# Editing a Nanobody Against an Arginine-Rich Helical Face

## The chemical problem

The target is a transcriptional repressor of the CopY family from Caulobacteraceae, shown here as a sequence that may be only one domain of the protein. Proteins of this family bind DNA and switch genes off.

Target sequence: MIDSLPRREREVFETLCRLETGATADVRAALADPLSDSAVRTLLVRLESKGLVERSPGAHGVVYRPAQATPRPSRSGPCAG

The binder is a nanobody, a single antibody domain that reaches its target mainly through three loops, CDR1, CDR2 and CDR3.

Starting nanobody: QVKLEESGGGLVQAGGSLRLSCAASGSTSSILLMGWFRQAPGKEREFVADILLNNGKTYYADSVKGRFTIYRDNYKNTVYLQMNSLKPEDTAVYYCNAIDEDYPGDYWGQGTQVTVSS

This is the structural model for those sequences.
Amino acid sequence: MIDSLPRREREVFETLCRLETGATADVRAALADPLSDSAVRTLLVRLESKGLVERSPGAHGVVYRPAQATPRPSRSGPCAG
Amino acid sequence: QVKLEESGGGLVQAGGSLRLSCAASGSTSSILLMGWFRQAPGKEREFVADILLNNGKTYYADSVKGRFTIYRDNYKNTVYLQMNSLKPEDTAVYYCNAIDEDYPGDYWGQGTQVTVSS
Repeated sequence: MIDSLPRREREVFETLCRLETGATADVRAALADPLSDSAVRTLLVRLESKGLVERSPGAHGVVYRPAQATPRPSRSGPCAG
Repeated sequence: QVKLEESGGGLVQAGGSLRLSCAASGSTSSILLMGWFRQAPGKEREFVADILLNNGKTYYADSVKGRFTIYRDNYKNTVYLQMNSLKPEDTAVYYCNAIDEDYPGDYWGQGTQVTVSS
């Protein structure tokens, strides 16, 4: 699943896994290799379309988190490992 | 490649309504999301609303929530932004945005001007 992600999508996903939750700005700030807000949003949307992240309303707008479901029950979510 | 064409902008009195349209053409079957941003003079482009095409889920900026509605017409590959209770601070160029599953960036339209007078 993660092995098939484009590199920048994987970087964003792994960053979100470390943060546990974050707005686009939080993810952008935590990336080692900088991207624009628009680029981070694009990558998060692609991850959401792939079922790896989800959006929810937050106190200061939309926040993202890794998806909770896992296809194999050995660990919770795709961040496990 | 995807092309986005906005329409429906114009001059409207405060409290009025306007509906923007964004028609997508080209390789539209791989579009994941369509949405709207806006840019007022001297300000950065800001998010307005978007819709995920696979499940229809919508998100809105706090400044427009309850006044603006985004929705899609599947038959035309067209997304609409219904703007009600317009305020002078809604004055901006409104840009359609699309995110494709494979394209390394995103797509933008040319923009349509919305001007709200008091």

Residues are numbered sequentially along each chain as shown, not by an antibody numbering scheme. Structures and binding outcomes alike come from computation; nobody has measured them.

The site is mostly helical and chemically mixed. Three target arginines, R41, R46 and R55, bring positive charge, while the target's E48 brings a negative one. Small polar residues, S38, T42 and S49, sit among apolar ones such as A39, L43, V45 and V62. A binder has to answer the charges and still cover the greasy patches between them. In the starting model, the binder's D50 pairs with R41 and R55, D106 hydrogen-bonds to S38, and L33 and I99 lie against V45. Each candidate below changes the best design so far, called the reference.

## D106E

D106 sits in CDR3, where it hydrogen-bonds to the target's S38. The edit D106->E keeps the negative charge and lengthens the side chain by one carbon. This candidate is a better predicted binder than the starting design, so E106 is carried forward into the reference. In the model, E106 keeps the bond to S38 and adds a salt bridge with the target's R41. Nearby, the binder's Y59 exchanges a bond to the backbone of R55 for one to E48, and the backbone of Y103 lets go of R46. The new charge pairing with R41 probably outweighs that loss.

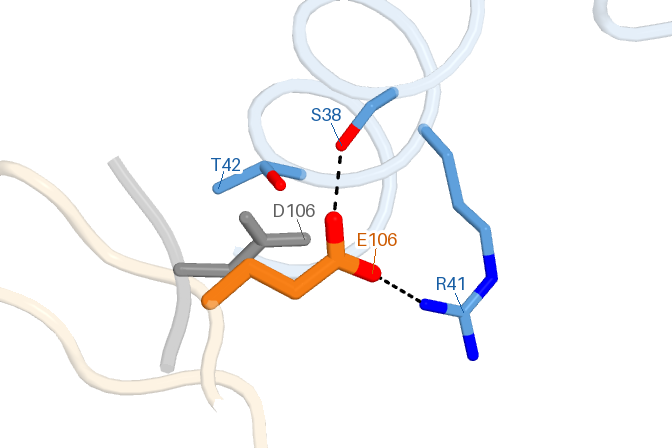
Close-up of D106E, with the old side chain in gray, the new one in orange and the target's S38, R41 and T42 in blue. Throughout, dashed lines are the polar contacts of just the one model drawn; the description keeps to bonds found in a majority of the models.

## D50N

D50, in CDR2, forms a salt bridge with the target's R55 in the reference. The edit D50->N swaps the acid for an amide of nearly the same size, which is polar but carries no charge. The result is a far poorer predicted binder, and the reference stands. The model no longer settles on a dependable placement against the target, so no new contacts can be read. Since size hardly changes, the missing negative charge opposite an arginine is the likely cause.

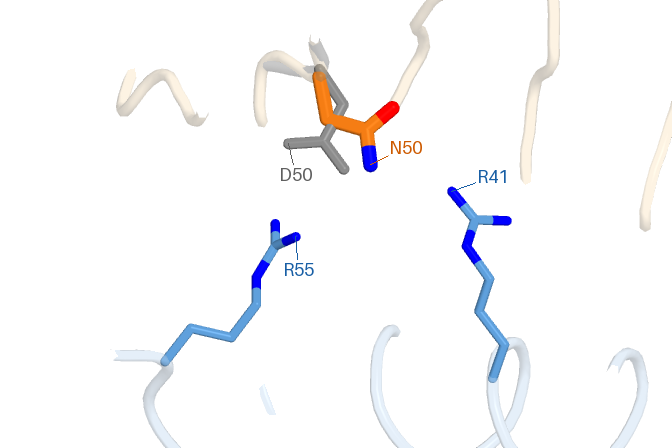
Close-up of D50N laid onto the earlier design's pose, with the target's R41 and R55.

## D50Y

The same CDR2 position, still holding the aspartate that pairs with R55, now receives a large aromatic side chain: D50->Y. Again the candidate is predicted to bind far less well than the reference, which is unchanged. No trustworthy placement emerges here either. Tyrosine is much bulkier than asparagine, yet both lack a negative charge, and that shared lack is the simplest explanation for both results.

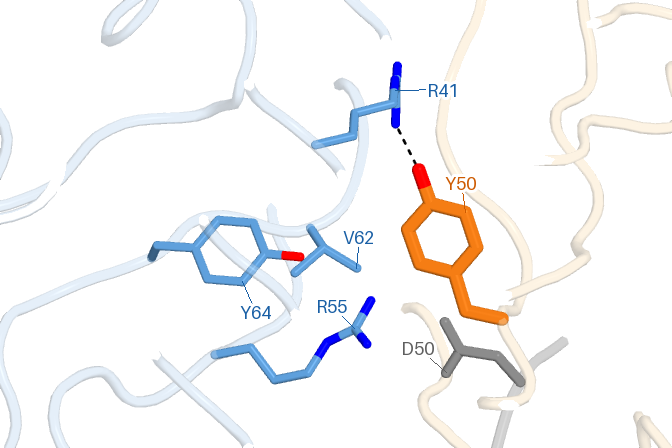
Close-up of D50Y, with the target's R41, R55, V62 and Y64.

## L52I

L52 is a CDR2 residue whose apolar side chain lies against the target's E48. In L52->I the number of atoms stays the same, but the branch moves closer to the backbone. This candidate is a poorer predicted binder, and the reference keeps L52. I52 makes only marginal contact with E48 and R55, and the whole nanobody shifts in the model. Y59 gives up its bond to E48 and lies against V62 instead, while E106 trades its salt bridge with R41 for a hydrogen bond to T42. The altered side-chain shape seems to cost contact here, and the lost charge pairing at R41 may add to the penalty.

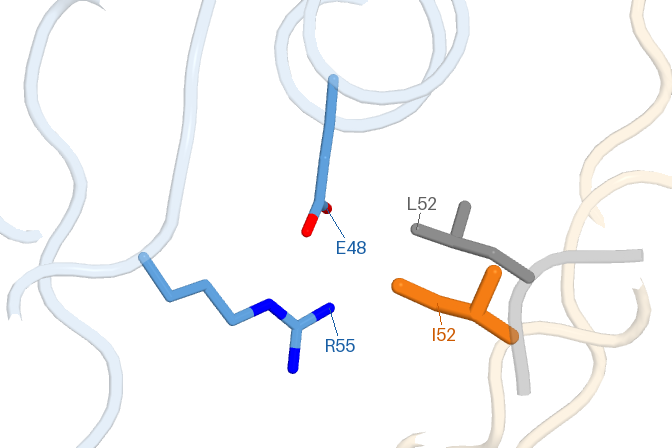
Close-up of L52I, with the target's E48 and R55.

## P104L

P104 lies in CDR3 and has no steady contact with the target. The edit P104->L replaces its compact ring with a longer, flexible apolar side chain. With this change the candidate becomes a better predicted binder, and L104 joins E106 in the reference. L104 now rests against the target's A39, T42 and L43, and the backbone of Y103 regains its hydrogen bond to R46. The likely reason is that an apolar side chain now covers a largely apolar patch that was previously left open.

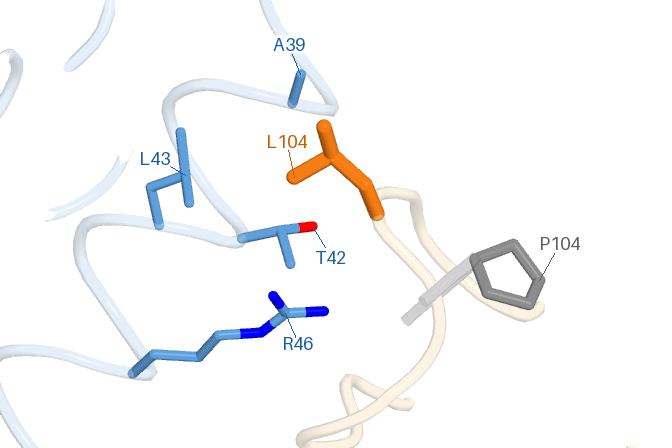
Close-up of P104L, with the target's A39, T42, L43 and R46.

## D100L

D100, also in CDR3, meets the target through its backbone, which hydrogen-bonds to R46. Its acidic side chain has no listed contact. The edit D100->L exchanges that acid for an apolar group. The candidate is about as good a predicted binder as the reference, so the edit is not carried forward. L100 keeps the same backbone bond to R46. The backbone of E101 adds another, and the framework residue F47 comes to rest on V62. An interaction made by the backbone can survive a change of side chain, which fits the near-equal result.

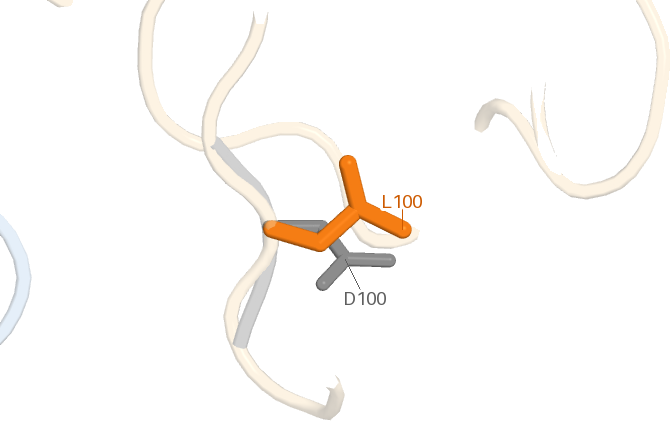
Close-up of D100L, where no target residue is close enough to be drawn.

## E106F

E106 is by now a busy CDR3 residue: it hydrogen-bonds to the target's S38 through both side chain and backbone, touches S38 directly, and holds a salt bridge with R41. The edit E106->F puts an uncharged aromatic ring in its place. The outcome is a far poorer predicted binder, and E106 stays. F106 does find contact with S38, R41 and T42, but the hydrogen bonds and the salt bridge are gone. Elsewhere, N54 loses its bond to the backbone of S49. Greasy contact apparently does not repay the loss of charge beside R41.

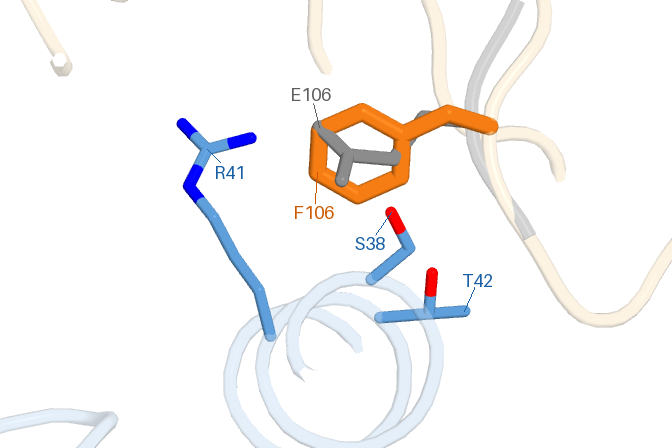
Close-up of E106F, with the target's S38, R41 and T42.

## Y59R

In CDR2, Y59 hydrogen-bonds to the target's E48 and lies against R55 and V62. The edit Y59->R trades the neutral aromatic ring for a long, positively charged chain. Predicted binding falls far below that of the reference, which does not change. R59 does form a salt bridge with E48, yet it also sits close to R55, a residue of the same charge, and contact with V62 disappears. L32 loses its contact with S49 as well, although the backbone of E101 gains a bond to R46. Repulsion between the two arginines probably offsets the attraction to E48.

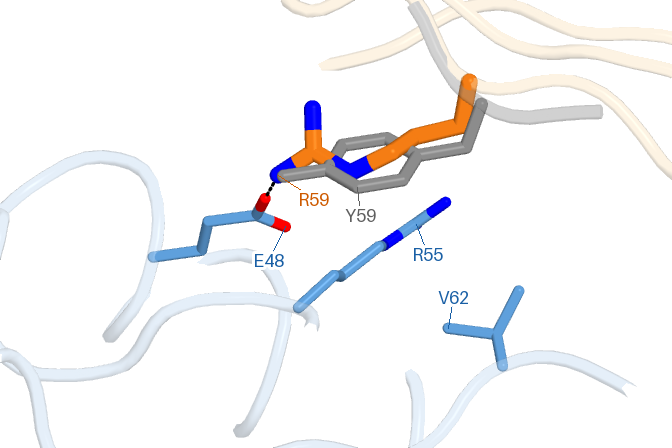
Close-up of Y59R in the reference carrying E106 and L104, with the target's E48, R55 and V62.

## L33D

L33 is a CDR1 residue resting on the target's V45, one apolar side chain against another. The edit L33->D places a negative charge at that spot. This makes a far poorer predicted binder, and L33 remains in the reference. The model offers no placement reliable enough to interpret contact by contact. A charged group facing valine loses the apolar match and gains nothing obvious in return, which is the probable difficulty.

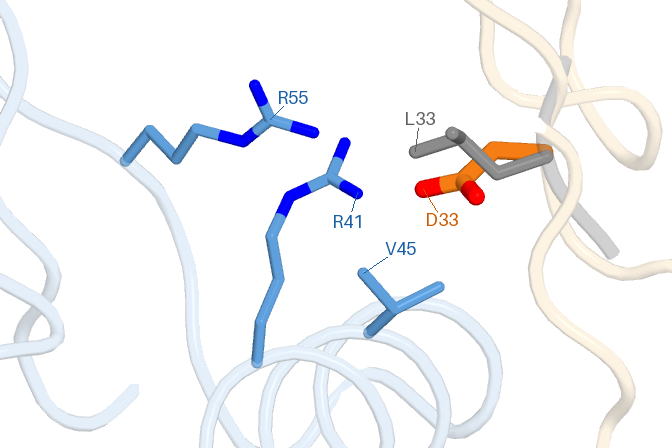
Close-up of L33D laid onto the earlier design's pose, with the target's R41, V45 and R55.

## Y103A

Y103, in CDR3, hydrogen-bonds to the target's R46 through its backbone. The edit Y103->A strips the large aromatic side chain down to a single methyl group. The candidate is a poorer predicted binder, so the reference keeps its tyrosine. A103 has only slight contact with T42 and R46, and the backbone bonds to R46 from both position 103 and D100 are missing. F47 gains contact with V62, evidently too little to compensate. Although the lost bonds belong to the backbone, the bulk of the tyrosine may help hold the loop where those bonds can form.

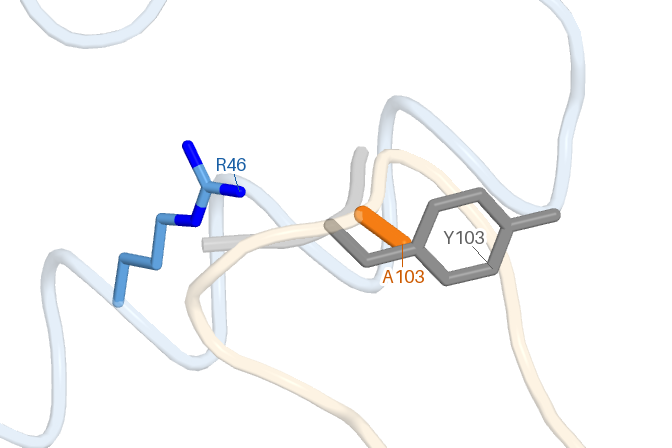
Close-up of Y103A, with the target's R46.

## L33F

Back in CDR1, L33 still lies against V45. The edit L33->F stays apolar but is larger and aromatic. Here too the candidate is a far poorer predicted binder, and the reference is untouched. Once more no dependable placement is found. Because phenylalanine is as greasy as the site could ask, polarity cannot be the trouble this time; extra size is the likelier one. Taken with L33D, this suggests a position that needs to be both apolar and no bulkier than leucine.

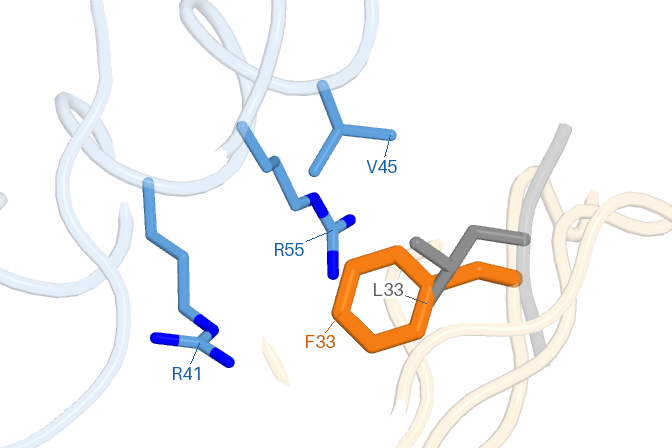
Close-up of L33F, with the target's R41, V45 and R55.

## L32I + Y59D + Y103F

Three edits arrive together. In CDR1, L32->I reshapes a side chain that touches the target's R46 and S49. In CDR2, Y59->D replaces the tyrosine that bonds to E48 and lies on R55 and V62. In CDR3, Y103->F removes only the hydroxyl from a residue whose backbone bonds to R46. The combination is a far poorer predicted binder, and none of it is kept. None of the three residues has a dependable placement in the model. An acid at position 59 would bring negative charge near E48, a plausible burden, but the set cannot show which edit does the damage.

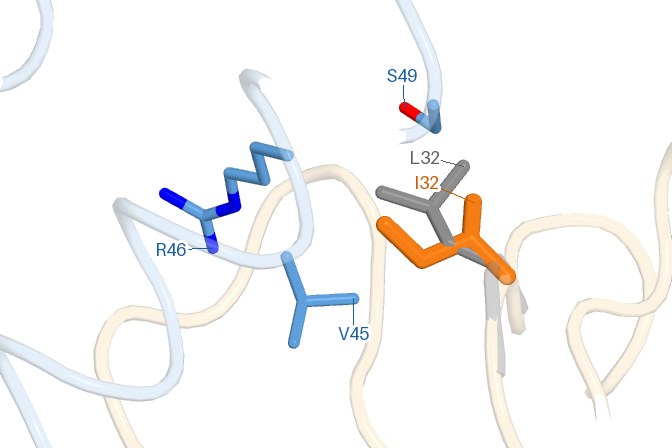
Close-up of L32I from this combined candidate, with the target's V45, R46 and S49.

## L32K + D100Y + L104R

Another trio spans CDR1 and CDR3. L32->K puts a positive charge where leucine touches R46 and S49. D100->Y alters the residue whose backbone bonds to R46. L104->R replaces the leucine lying on A39, T42 and L43. Together they give a far poorer predicted binder, and the reference is retained. The model cannot place the three new side chains with confidence. Two added positive charges facing an arginine-rich surface are a reasonable suspect, though no single edit can be blamed.

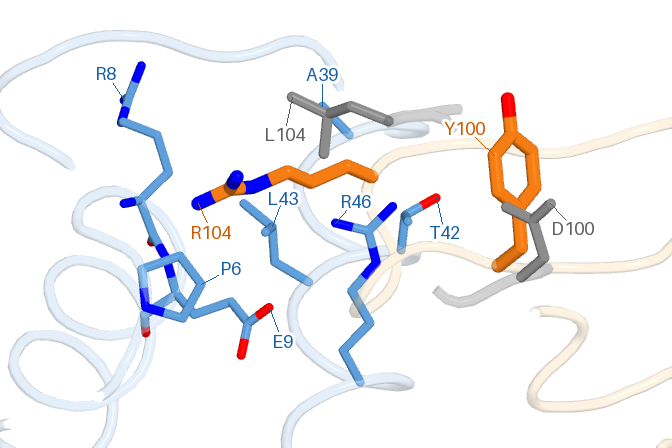
Close-up of L104R and D100Y laid onto the earlier design's pose, with the target's P6, R8, E9, A39, T42, L43 and R46.

## L52P

L52 in CDR2 still lies against E48. The edit L52->P introduces a smaller, rigid ring that is tied into the backbone. This candidate proves a far poorer predicted binder, and L52 is kept. Its placement is too uncertain to yield contacts. Proline both shortens the apolar reach and restricts the loop's backbone, and either effect could be responsible.

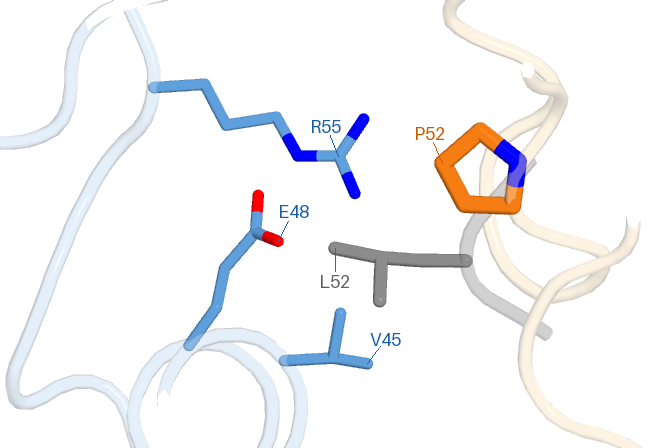
Close-up of L52P, with the target's V45, E48 and R55.

## L52F + N54G + D100L

This candidate joins two CDR2 edits to one in CDR3. L52->F enlarges the apolar side chain that touches E48. N54->G removes a side chain that hydrogen-bonds to the backbone of the target's S49. D100->L changes a residue that bonds to R46 through its backbone. The set is a better predicted binder, and all three edits enter the reference beside E106 and L104.

F52 now reaches V45 and S49 as well as E48, and F47 touches V62. L100 keeps its backbone bond to R46, while G54 has no steady contact and Y59 loses its bond to E48. D100L alone makes little difference on this same reference, so the gain more likely involves the CDR2 pair. The broader apolar contact of F52 is an attractive explanation, but F52 and G54 are never separated.

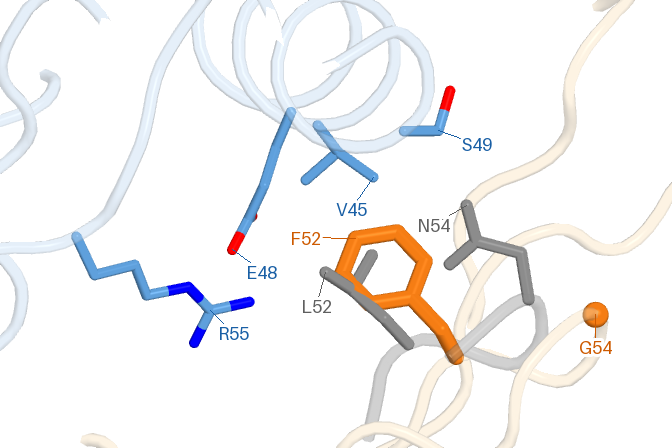
Close-up of L52F and N54G, with the target's V45, E48, S49 and R55.

## I99L

I99, in CDR3, lies against the target's R41, T42 and V45. The edit I99->L keeps the size and greasiness but moves the branch point along the side chain. The candidate is a far poorer predicted binder, and I99 stays. L99 touches the same three residues, so its own contacts do not explain the drop. The changes lie around R46, which loses contact with L32 and the backbone bonds of L100 and Y103. New contacts, Y59 on V62 and D62 on P57, do not make up for them. A small change of shape may be enough to disturb the neighboring loop.

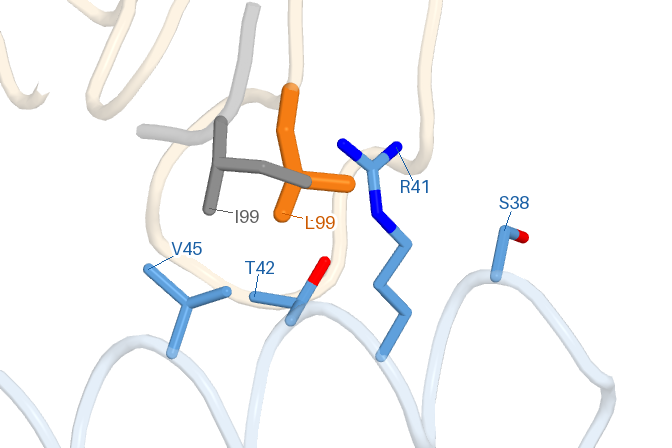
Close-up of I99L, with the target's S38, R41, T42 and V45.

## E106Y

E106 continues to hydrogen-bond to S38, touch S38 and R41, and pair with R41's charge. The edit E106->Y offers an aromatic ring that, unlike phenylalanine, carries a polar hydroxyl. It yields a far poorer predicted binder, and the glutamate is retained. Y106 keeps only its direct contact with S38. As with F106, the salt bridge to R41 is gone, and a neutral hydroxyl evidently does not stand in for a negative charge.

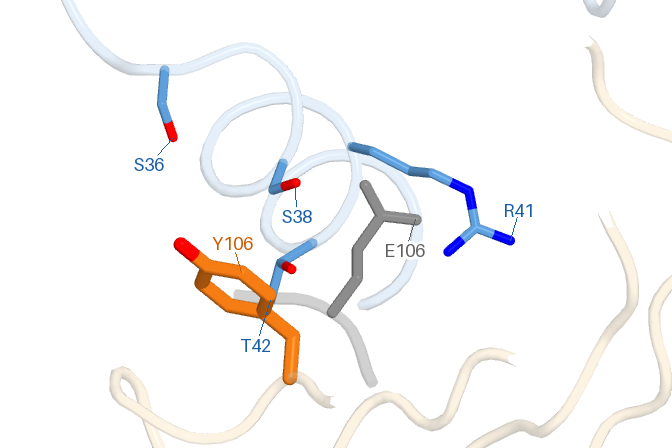
Close-up of E106Y, with the target's S36, S38, R41 and T42.

## Y59R beside F52

The edit Y59->R returns, now in a reference where Y59 lies against R55 and no longer bonds to E48. The candidate is a far poorer predicted binder in this setting too, so Y59 stays. R59 again pairs with E48 and again sits close to the like-charged R55, while the backbone of E106 gains a bond to S38. Even with no tyrosine bond to E48 left to lose, arginine is unfavorable, which strengthens the case for repulsion from R55.

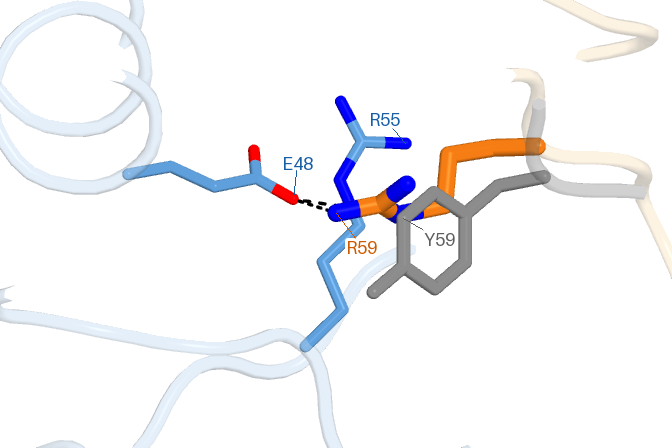
Close-up of Y59R in the reference carrying F52, with the target's E48 and R55.

## The overall best

The best design is the reference carrying L52F, N54G, D100L, P104L and D106E. It is a far better predicted binder than the starting nanobody, though the model is only moderately confident of its interface.

Best predicted design: QVKLEESGGGLVQAGGSLRLSCAASGSTSSILLMGWFRQAPGKEREFVADIFLGNGKTYYADSVKGRFTIYRDNYKNTVYLQMNSLKPEDTAVYYCNAILEDYLGEYWGQGTQVTVSS

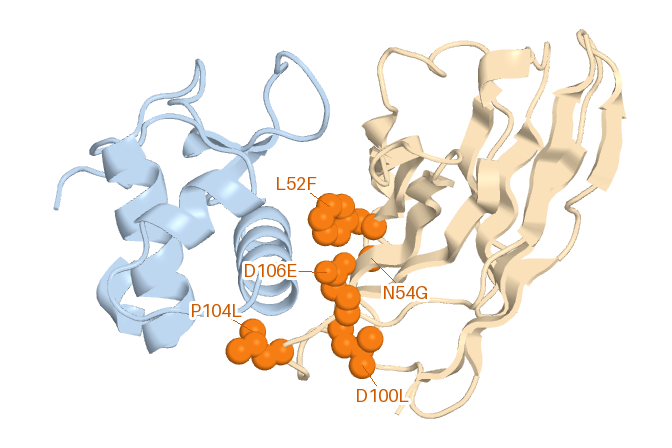
The whole final complex, with the target in pale blue, the binder in pale orange and the side chains that differ from the start as orange spheres.

## What this target wants from a binder

The predictions favor negative charge at two binder positions. Position 50 should stay aspartate, facing the target's R55, since both neutral replacements fare far worse. Position 106 favors glutamate, which answers both S38 and R41; aspartate is weaker, and aromatic rings fail with or without a hydroxyl.

Between these charges, the predictions favor closely fitted apolar side chains. Position 33 wants leucine against V45, neither charged nor larger. Position 99 wants isoleucine, although its direct contacts do not show why leucine is so much worse. Position 104 gains from leucine over A39, T42 and L43. Position 52 does poorly with isoleucine and proline; phenylalanine looks promising there, but its benefit is not separated from that of N54G.

Tyrosine is the favored residue at 59, where arginine comes too near R55, and at 103, where alanine costs backbone bonds to R46. Position 100 is more forgiving: aspartate and leucine perform about equally, and the backbone makes the contact. Position 32 remains unsettled, because it changes only in combinations.

The main thing to avoid is positive charge near the target's arginines, shown most clearly at position 59. The next is giving up an acid that pairs with one of them in exchange for greasy contact alone.